Student: The target is a glutaredoxin domain-containing protein from Actinomycetota: MARDVVLYVEQPGSMEGTQTEEFLREMGVNFTIRNIADGDEKAVAELERLEASTTPVTVAGDEVIVGFDRERLEKLAKS

The starting antibody Fv, numbered sequentially along each chain, is: VH: EVQLVESGGGLVQPGGSLRLSCAASGFTFRLRAMVWVRQAPGKGLEWVAFITGISGTTYYADTMKGRFTISRDNSKNTLYLQMNSLRAEDTAVYYCTRPGSGGHHLDVWGQGTLVTVSS VL: DIQMTQSPSSLSASVGDRVTITCSASSSVDYVYWYQQKPGKSPKPWIYRTSNLASGVPSRFSGSGSGTDFTLTISSLQPEDFATYYCQHTWTGPMTFGQGTKVEIK

Tutor: All structures and binding effects here are computed estimates, and none has been tested by experiment.

Student: What does heavy-chain Leu31Lys do?

Tutor: Computed binding goes down sharply. In CDR-H1, Leu31 rests against Val44, Leu47 and Glu48 on a target helix. The lysine design cannot be placed reliably, but a charged group probably suits that largely hydrophobic patch poorly, even with a glutamate nearby. The starting sequence remains the working design.

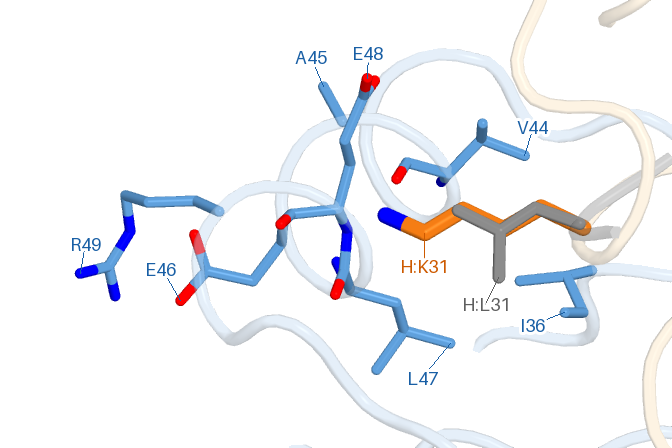
Heavy-chain Leu31Lys is overlaid on the earlier pose, with the old side chain gray, the new one orange and target residues, including Val44, Leu47 and Glu48, blue. Here and below, any dashes link polar atoms that lie close in one sampled model; some don't hold up in repeat predictions, and the text doesn't count them.

Student: And heavy-chain Arg32Lys?

Tutor: It is predicted to diminish binding. Arg32 forms a salt bridge with target Glu41 and lies against target Val44. Lysine's contacts are uncertain. It keeps the charge, so the loss suggests that arginine's longer reach or broad guanidinium group also matters.

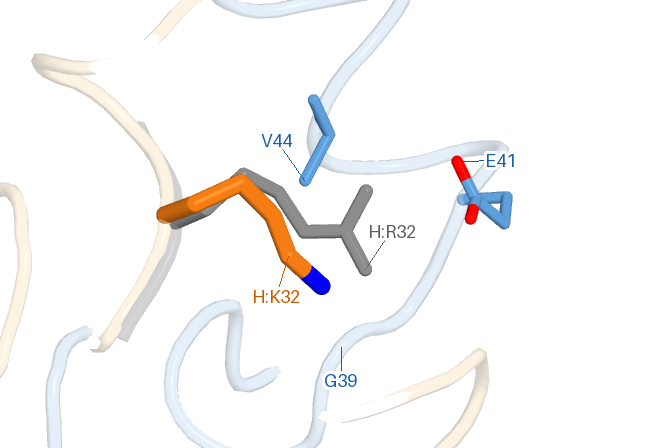
Heavy-chain Arg32Lys is overlaid on the earlier pose beside target Gly39, Glu41 and Val44.

Student: What about heavy-chain Gly102Thr, in CDR-H3?

Tutor: Computed binding goes down. Gly102 only grazes target Asp38 and Gly39, and threonine has no dependable placement, so contacts don't explain the result. The loop may need a backbone shape that glycine adopts more easily.

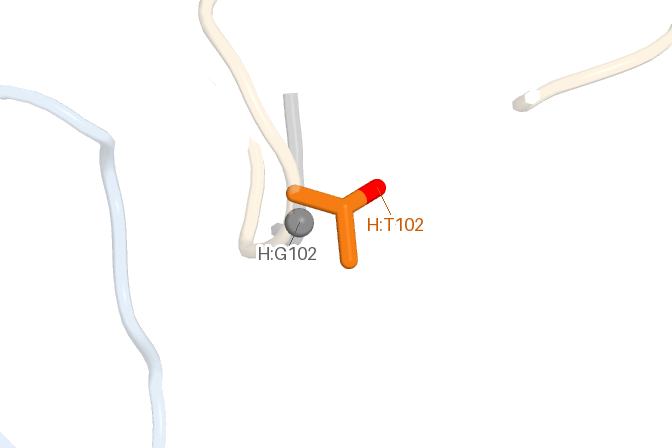
Heavy-chain Gly102Thr is shown with no target residue close enough to draw.

Student: How does heavy-chain Leu31His + Ile54Val + Ser101Leu fare?

Tutor: Predicted binding falls steeply. Leu31 normally meets the target helix, Ile54 in CDR-H2 sits against target Glu10 and Thr54, and Ser101 touches target Glu41. The new arrangement is unclear. A more polar residue at heavy-chain 31 could again be costly, but the three effects cannot be separated.

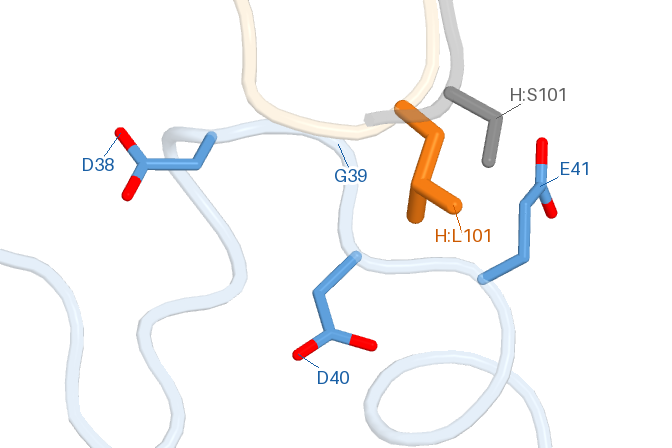
Heavy-chain Ser101Leu is overlaid on the earlier pose near target Asp38, Gly39, Asp40 and Glu41.

Student: What happens with heavy-chain Ile54Met + Ser55Met?

Tutor: The pair lowers computed binding. Both original residues hydrogen-bond to target Glu10 through their backbones, and the serine hydroxyl adds bonds to target Glu10 and Thr55. Where the methionines settle is uncertain, but neither offers a hydroxyl, which may be part of the cost.

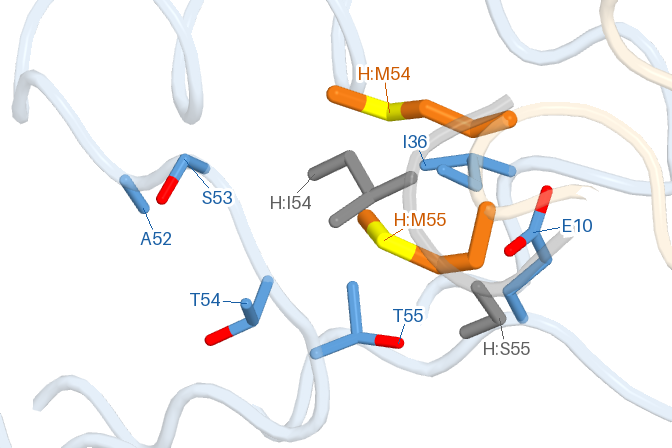
Heavy-chain Ile54Met + Ser55Met appears with target residues including Glu10, Thr54 and Thr55.

Student: And heavy-chain Gly53His + His104Tyr + light-chain Thr92Tyr?

Tutor: Binding is predicted to weaken. Heavy-chain Gly53 bonds to target Glu10 through its backbone, while His104 brushes target Asp38. Light-chain Thr92 contacts target Pro12 and Ala37 and hydrogen-bonds to Asp38. Three larger side chains may crowd these sites, though there is no trustworthy pose to confirm it.

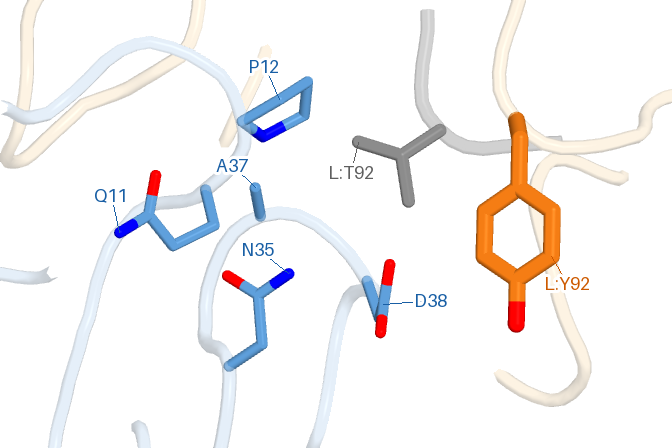
Light-chain Thr92Tyr is overlaid on the earlier pose near target Pro12, Ala37 and Asp38.

Student: What comes of heavy-chain Thr28Arg + Leu31Ile + Phe50Asp?

Tutor: Computed binding drops. Thr28 hydrogen-bonds to target Glu48, Leu31 covers the adjoining hydrophobic patch, and Phe50 lightly touches target Ala37. The replacements' contacts are unresolved. Losing the threonine bond, reshaping the leucine or bringing another negative charge toward an acidic surface could each contribute.

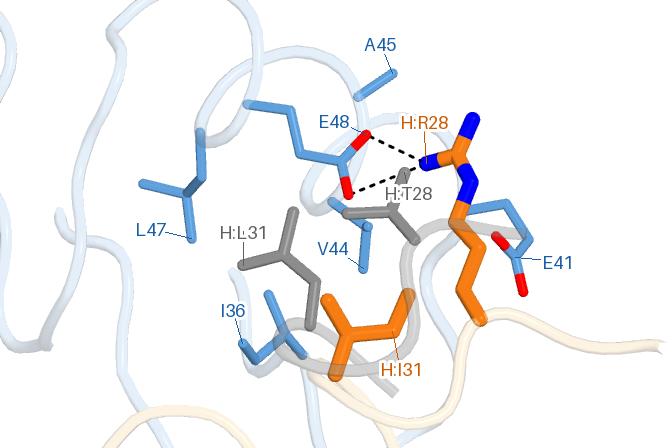
Heavy-chain Thr28Arg + Leu31Ile is shown with target residues including Val44, Leu47 and Glu48.

Student: How about heavy-chain Ile54Leu + Pro99Val + light-chain Trp91Glu?

Tutor: Computed binding goes up, and this becomes the working design. Heavy-chain Leu54 keeps isoleucine's contacts and also reaches target Ser53. Val99 skims target Ala37, Asp38 and Gly39, where proline had no steady contact. Light-chain 91 makes no lasting contact before or after.

Meanwhile, heavy-chain Ser55 loses its bond to target Thr55, and light-chain Thr92 comes off target Pro12. A better fit of the two heavy-chain loops may outweigh those losses, but no single substitution can take the credit.

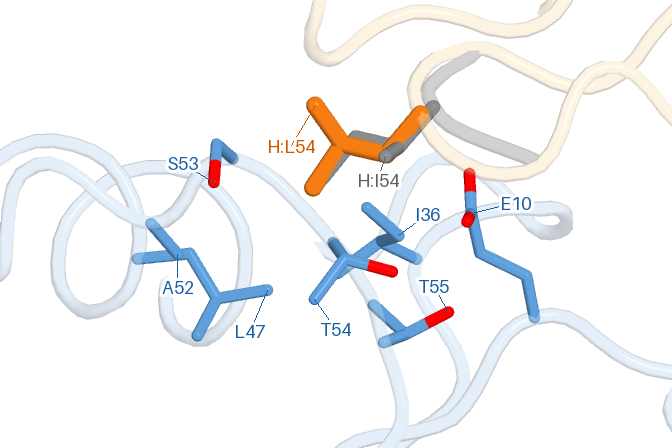
Heavy-chain Ile54Leu is shown among target residues including Glu10, Ser53 and Thr54.

Student: From there, what does heavy-chain Arg32Tyr + Leu54Trp + His104Trp do?

Tutor: It is predicted to diminish binding greatly. In the working design, His104 hydrogen-bonds to target Asp38 and the Ala37 backbone, Arg32 pairs with target Glu41, and Leu54 fits against target Glu10, Ser53 and Thr54. No clear pose emerges, but tyrosine cannot keep the salt bridge, and the tryptophans may be too bulky.

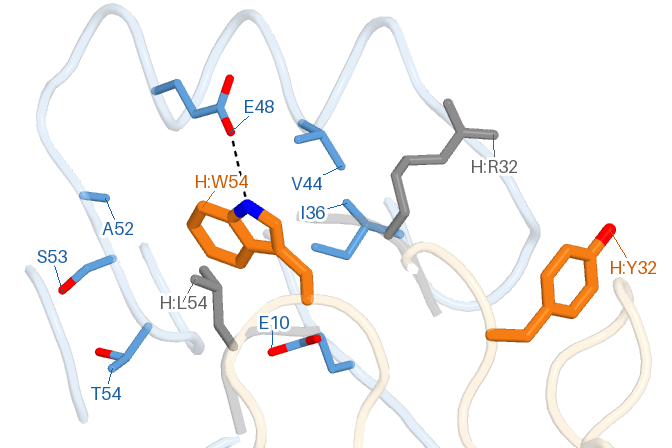
Heavy-chain Arg32Tyr + Leu54Trp appears with target residues including Glu10, Val44, Ser53 and Thr54.

Student: And light-chain Pro94Gly?

Tutor: This is predicted to boost binding, so it joins the working design. Neither residue at this CDR-L3 position steadily touches the target, but light-chain Thr92 regains its contact with target Pro12. The benefit is probably indirect: removing proline's ring may let the loop settle differently.

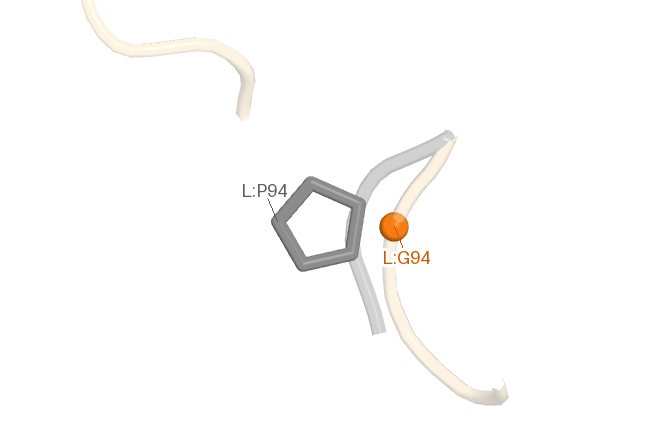
Light-chain Pro94Gly is shown without target residues, none being close enough to draw.

Student: What about heavy-chain Thr52His + Leu54Thr + Thr57Asn?

Tutor: Computed binding falls a long way. Thr52 just reaches target Glu10 and Ala37, and Thr57 grazes target Pro12 and Gly13. Between them, Leu54 lies against target Glu10, Ser53 and Thr54. The new contacts are unknown. A short polar threonine might lose leucine's packing, though either neighboring substitution could also be responsible.

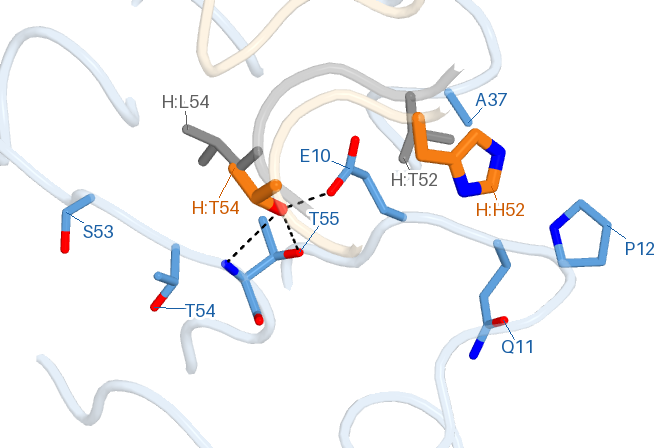
Heavy-chain Thr52His + Leu54Thr is shown with target residues including Glu10, Ala37, Ser53 and Thr54.

Student: How does heavy-chain Arg32Tyr + Ser55Asp + Gly100Leu turn out?

Tutor: There is a large loss in predicted binding. Tyr32 touches target Val44 but gives up the salt bridge to Glu41. Asp55 keeps the backbone bond to target Glu10 and gains a bond to target Thr55, yet puts a negative charge beside Glu10, where serine offered a hydrogen bond. Leu100 meets target Glu41, whereas glycine skimmed Asp38 and Gly39. Poorer electrostatics plausibly outweigh the added contacts, although the leucine may hurt too.

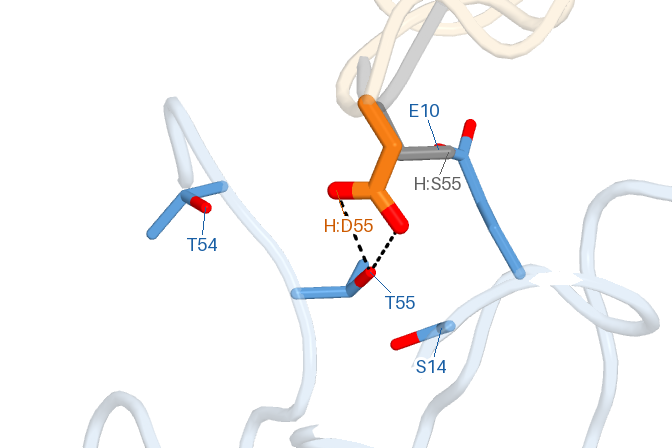
Heavy-chain Ser55Asp appears beside target Glu10, Ser14, Thr54 and Thr55.

Student: What does heavy-chain Leu54Phe do alone?

Tutor: Computed binding goes down sharply. The ring keeps leucine's partners and adds target Ile36, Val44, Leu47, Ala52 and Thr55, but the antibody shifts. Heavy-chain Thr28 trades its bond with target Glu48 for one with Glu41, and heavy-chain Arg30 leaves the target Ala52 backbone for a salt bridge with Glu48. Accommodating the ring seems to displace CDR-H1, so more contact at one residue need not improve the whole interface.

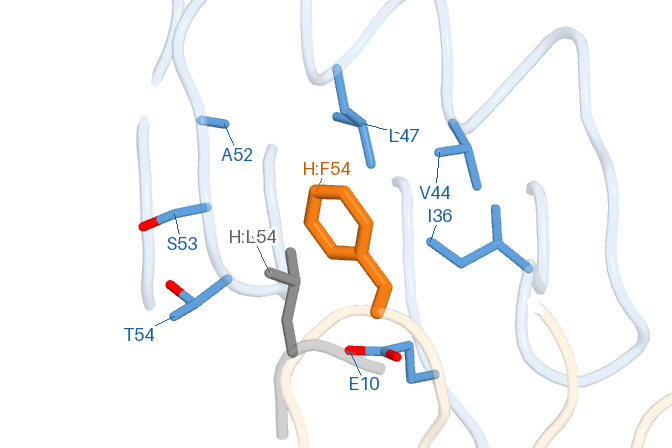
Heavy-chain Leu54Phe is shown among target residues including Ile36, Val44, Leu47 and Ala52.

Student: And heavy-chain Gly100Val?

Tutor: It greatly diminishes predicted binding. Valine retains glycine's faint contacts with target Asp38 and Gly39 and also brushes Glu41. Heavy-chain Ser101 even gains a backbone bond to target Gly39, so the contacts don't account for the loss. A side chain here may strain the loop, which would also fit the earlier design containing Gly100Leu.

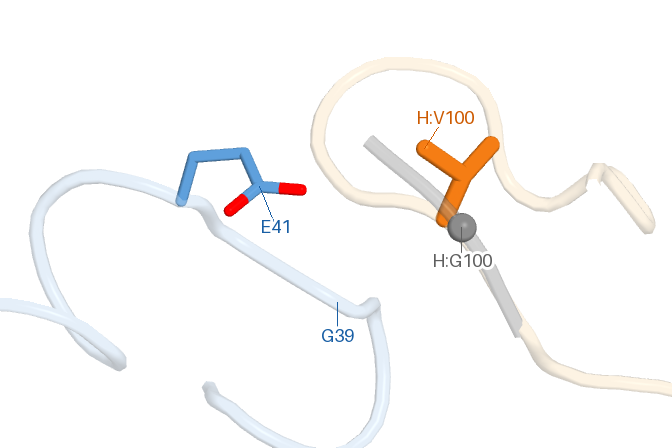
Heavy-chain Gly100Val appears next to target Gly39 and Glu41.

Student: What happens with heavy-chain Phe50Ile + Val99Leu?

Tutor: Modeled binding drops steeply. Phe50 makes only glancing contact with target Ala37, while Val99 now rests on target Asp38. The altered complex is too uncertain to read. Both substitutions stay hydrophobic, which suggests that shape matters at one or both sites, perhaps for supporting the loops.

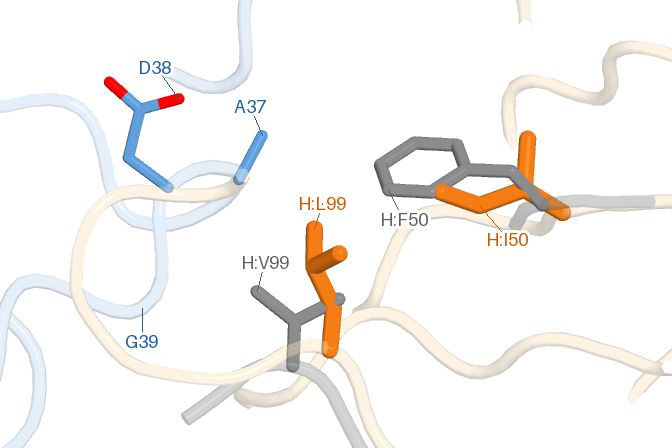
Heavy-chain Phe50Ile + Val99Leu is shown with target Ala37, Asp38 and Gly39.

Student: How about heavy-chain His104Lys + light-chain Thr92Gly?

Tutor: Computed binding goes up strongly, and both enter the working design. Where His104 leaned on target Asp38, Lys104 makes a backbone-to-backbone hydrogen bond with it. The backbones of heavy-chain Ser101 and Gly102 gain bonds to the target Gly39 backbone, and that of Ser101 also bonds to target Glu41.

Light-chain Gly92 gives up threonine's contact with target Pro12, and some heavy-chain packing on target Glu10 and Glu48 disappears. The gain probably comes from CDR-H3 seating better along the target loop. Lysine's charge may suit this acidic region, but no salt bridge appears for it, and either substitution could drive the change.

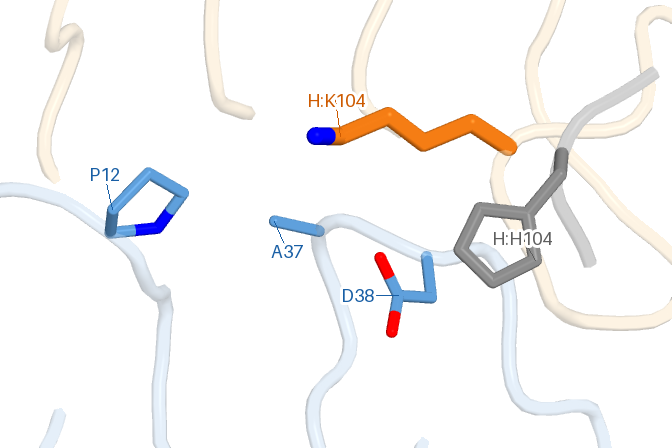
Heavy-chain His104Lys appears with target Pro12, Ala37 and Asp38.

Student: And heavy-chain Leu54His?

Tutor: Binding is predicted to fall sharply, so leucine stays. Leu54 lies against target Ser53 and Thr54, with its backbone bonded to target Glu10. Histidine cannot be positioned with confidence. Taken with the phenylalanine result, this suggests that a rigid ring fits here less well than leucine.

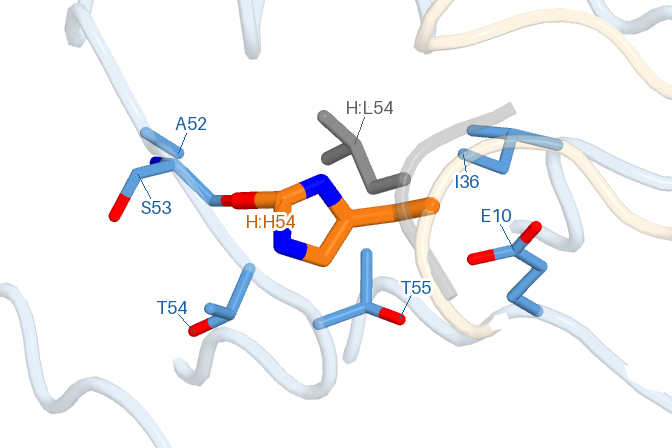
Heavy-chain Leu54His is shown among target residues including Glu10, Ser53 and Thr54.

Student: Which design comes out best overall?

Tutor: The one carrying heavy-chain Ile54Leu + Pro99Val + His104Lys and light-chain Trp91Glu + Thr92Gly + Pro94Gly. Its computed binding is far above that of the starting design, and its interface is confidently modeled.

Its sequence is: VH: EVQLVESGGGLVQPGGSLRLSCAASGFTFRLRAMVWVRQAPGKGLEWVAFITGLSGTTYYADTMKGRFTISRDNSKNTLYLQMNSLRAEDTAVYYCTRVGSGGKHLDVWGQGTLVTVSS VL: DIQMTQSPSSLSASVGDRVTITCSASSSVDYVYWYQQKPGKSPKPWIYRTSNLASGVPSRFSGSGSGTDFTLTISSLQPEDFATYYCQHTEGGGMTFGQGTKVEIK

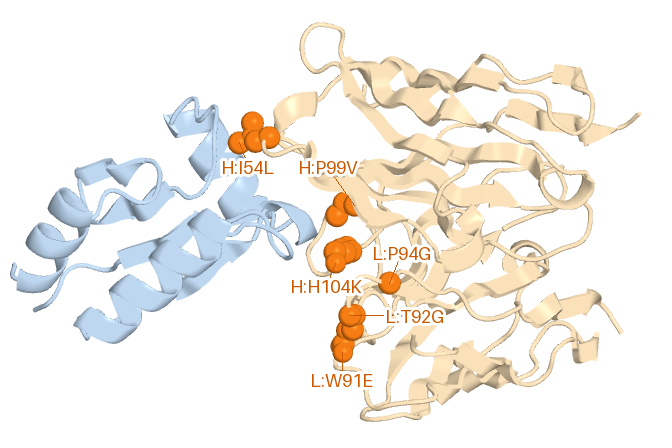
The whole final complex shows the target in pale blue and the antibody in pale orange, with side chains that differ from the start as orange spheres.

Student: So what does this target want from a binder?

Tutor: The predictions favor an interface carried by the heavy-chain loops. In CDR-H1, that means hydrophobic Leu31 against target Val44 and Leu47, positive Arg32 paired with target Glu41, and hydrogen bonds from Thr28 and Arg30 to target Glu48 and the Ala52 backbone. In CDR-H2, the backbone of residues 53 to 55 and the Ser55 hydroxyl hold target Glu10, with aliphatic leucine preferred at heavy-chain 54.

In CDR-H3, they favor a glycine-rich stretch, flanked by Val99 and Lys104, whose backbone bonds to target Asp38, Gly39 and Glu41. The light chain seems to help indirectly, with glycine favored at 94 and, as part of a pair of substitutions, at 92.

On the heavy chain, the predictions argue against lysine at 31 or 32, rings at 54, and branched side chains at 100 or 102. Less directly, they caution against placing a negative charge beside target Glu10.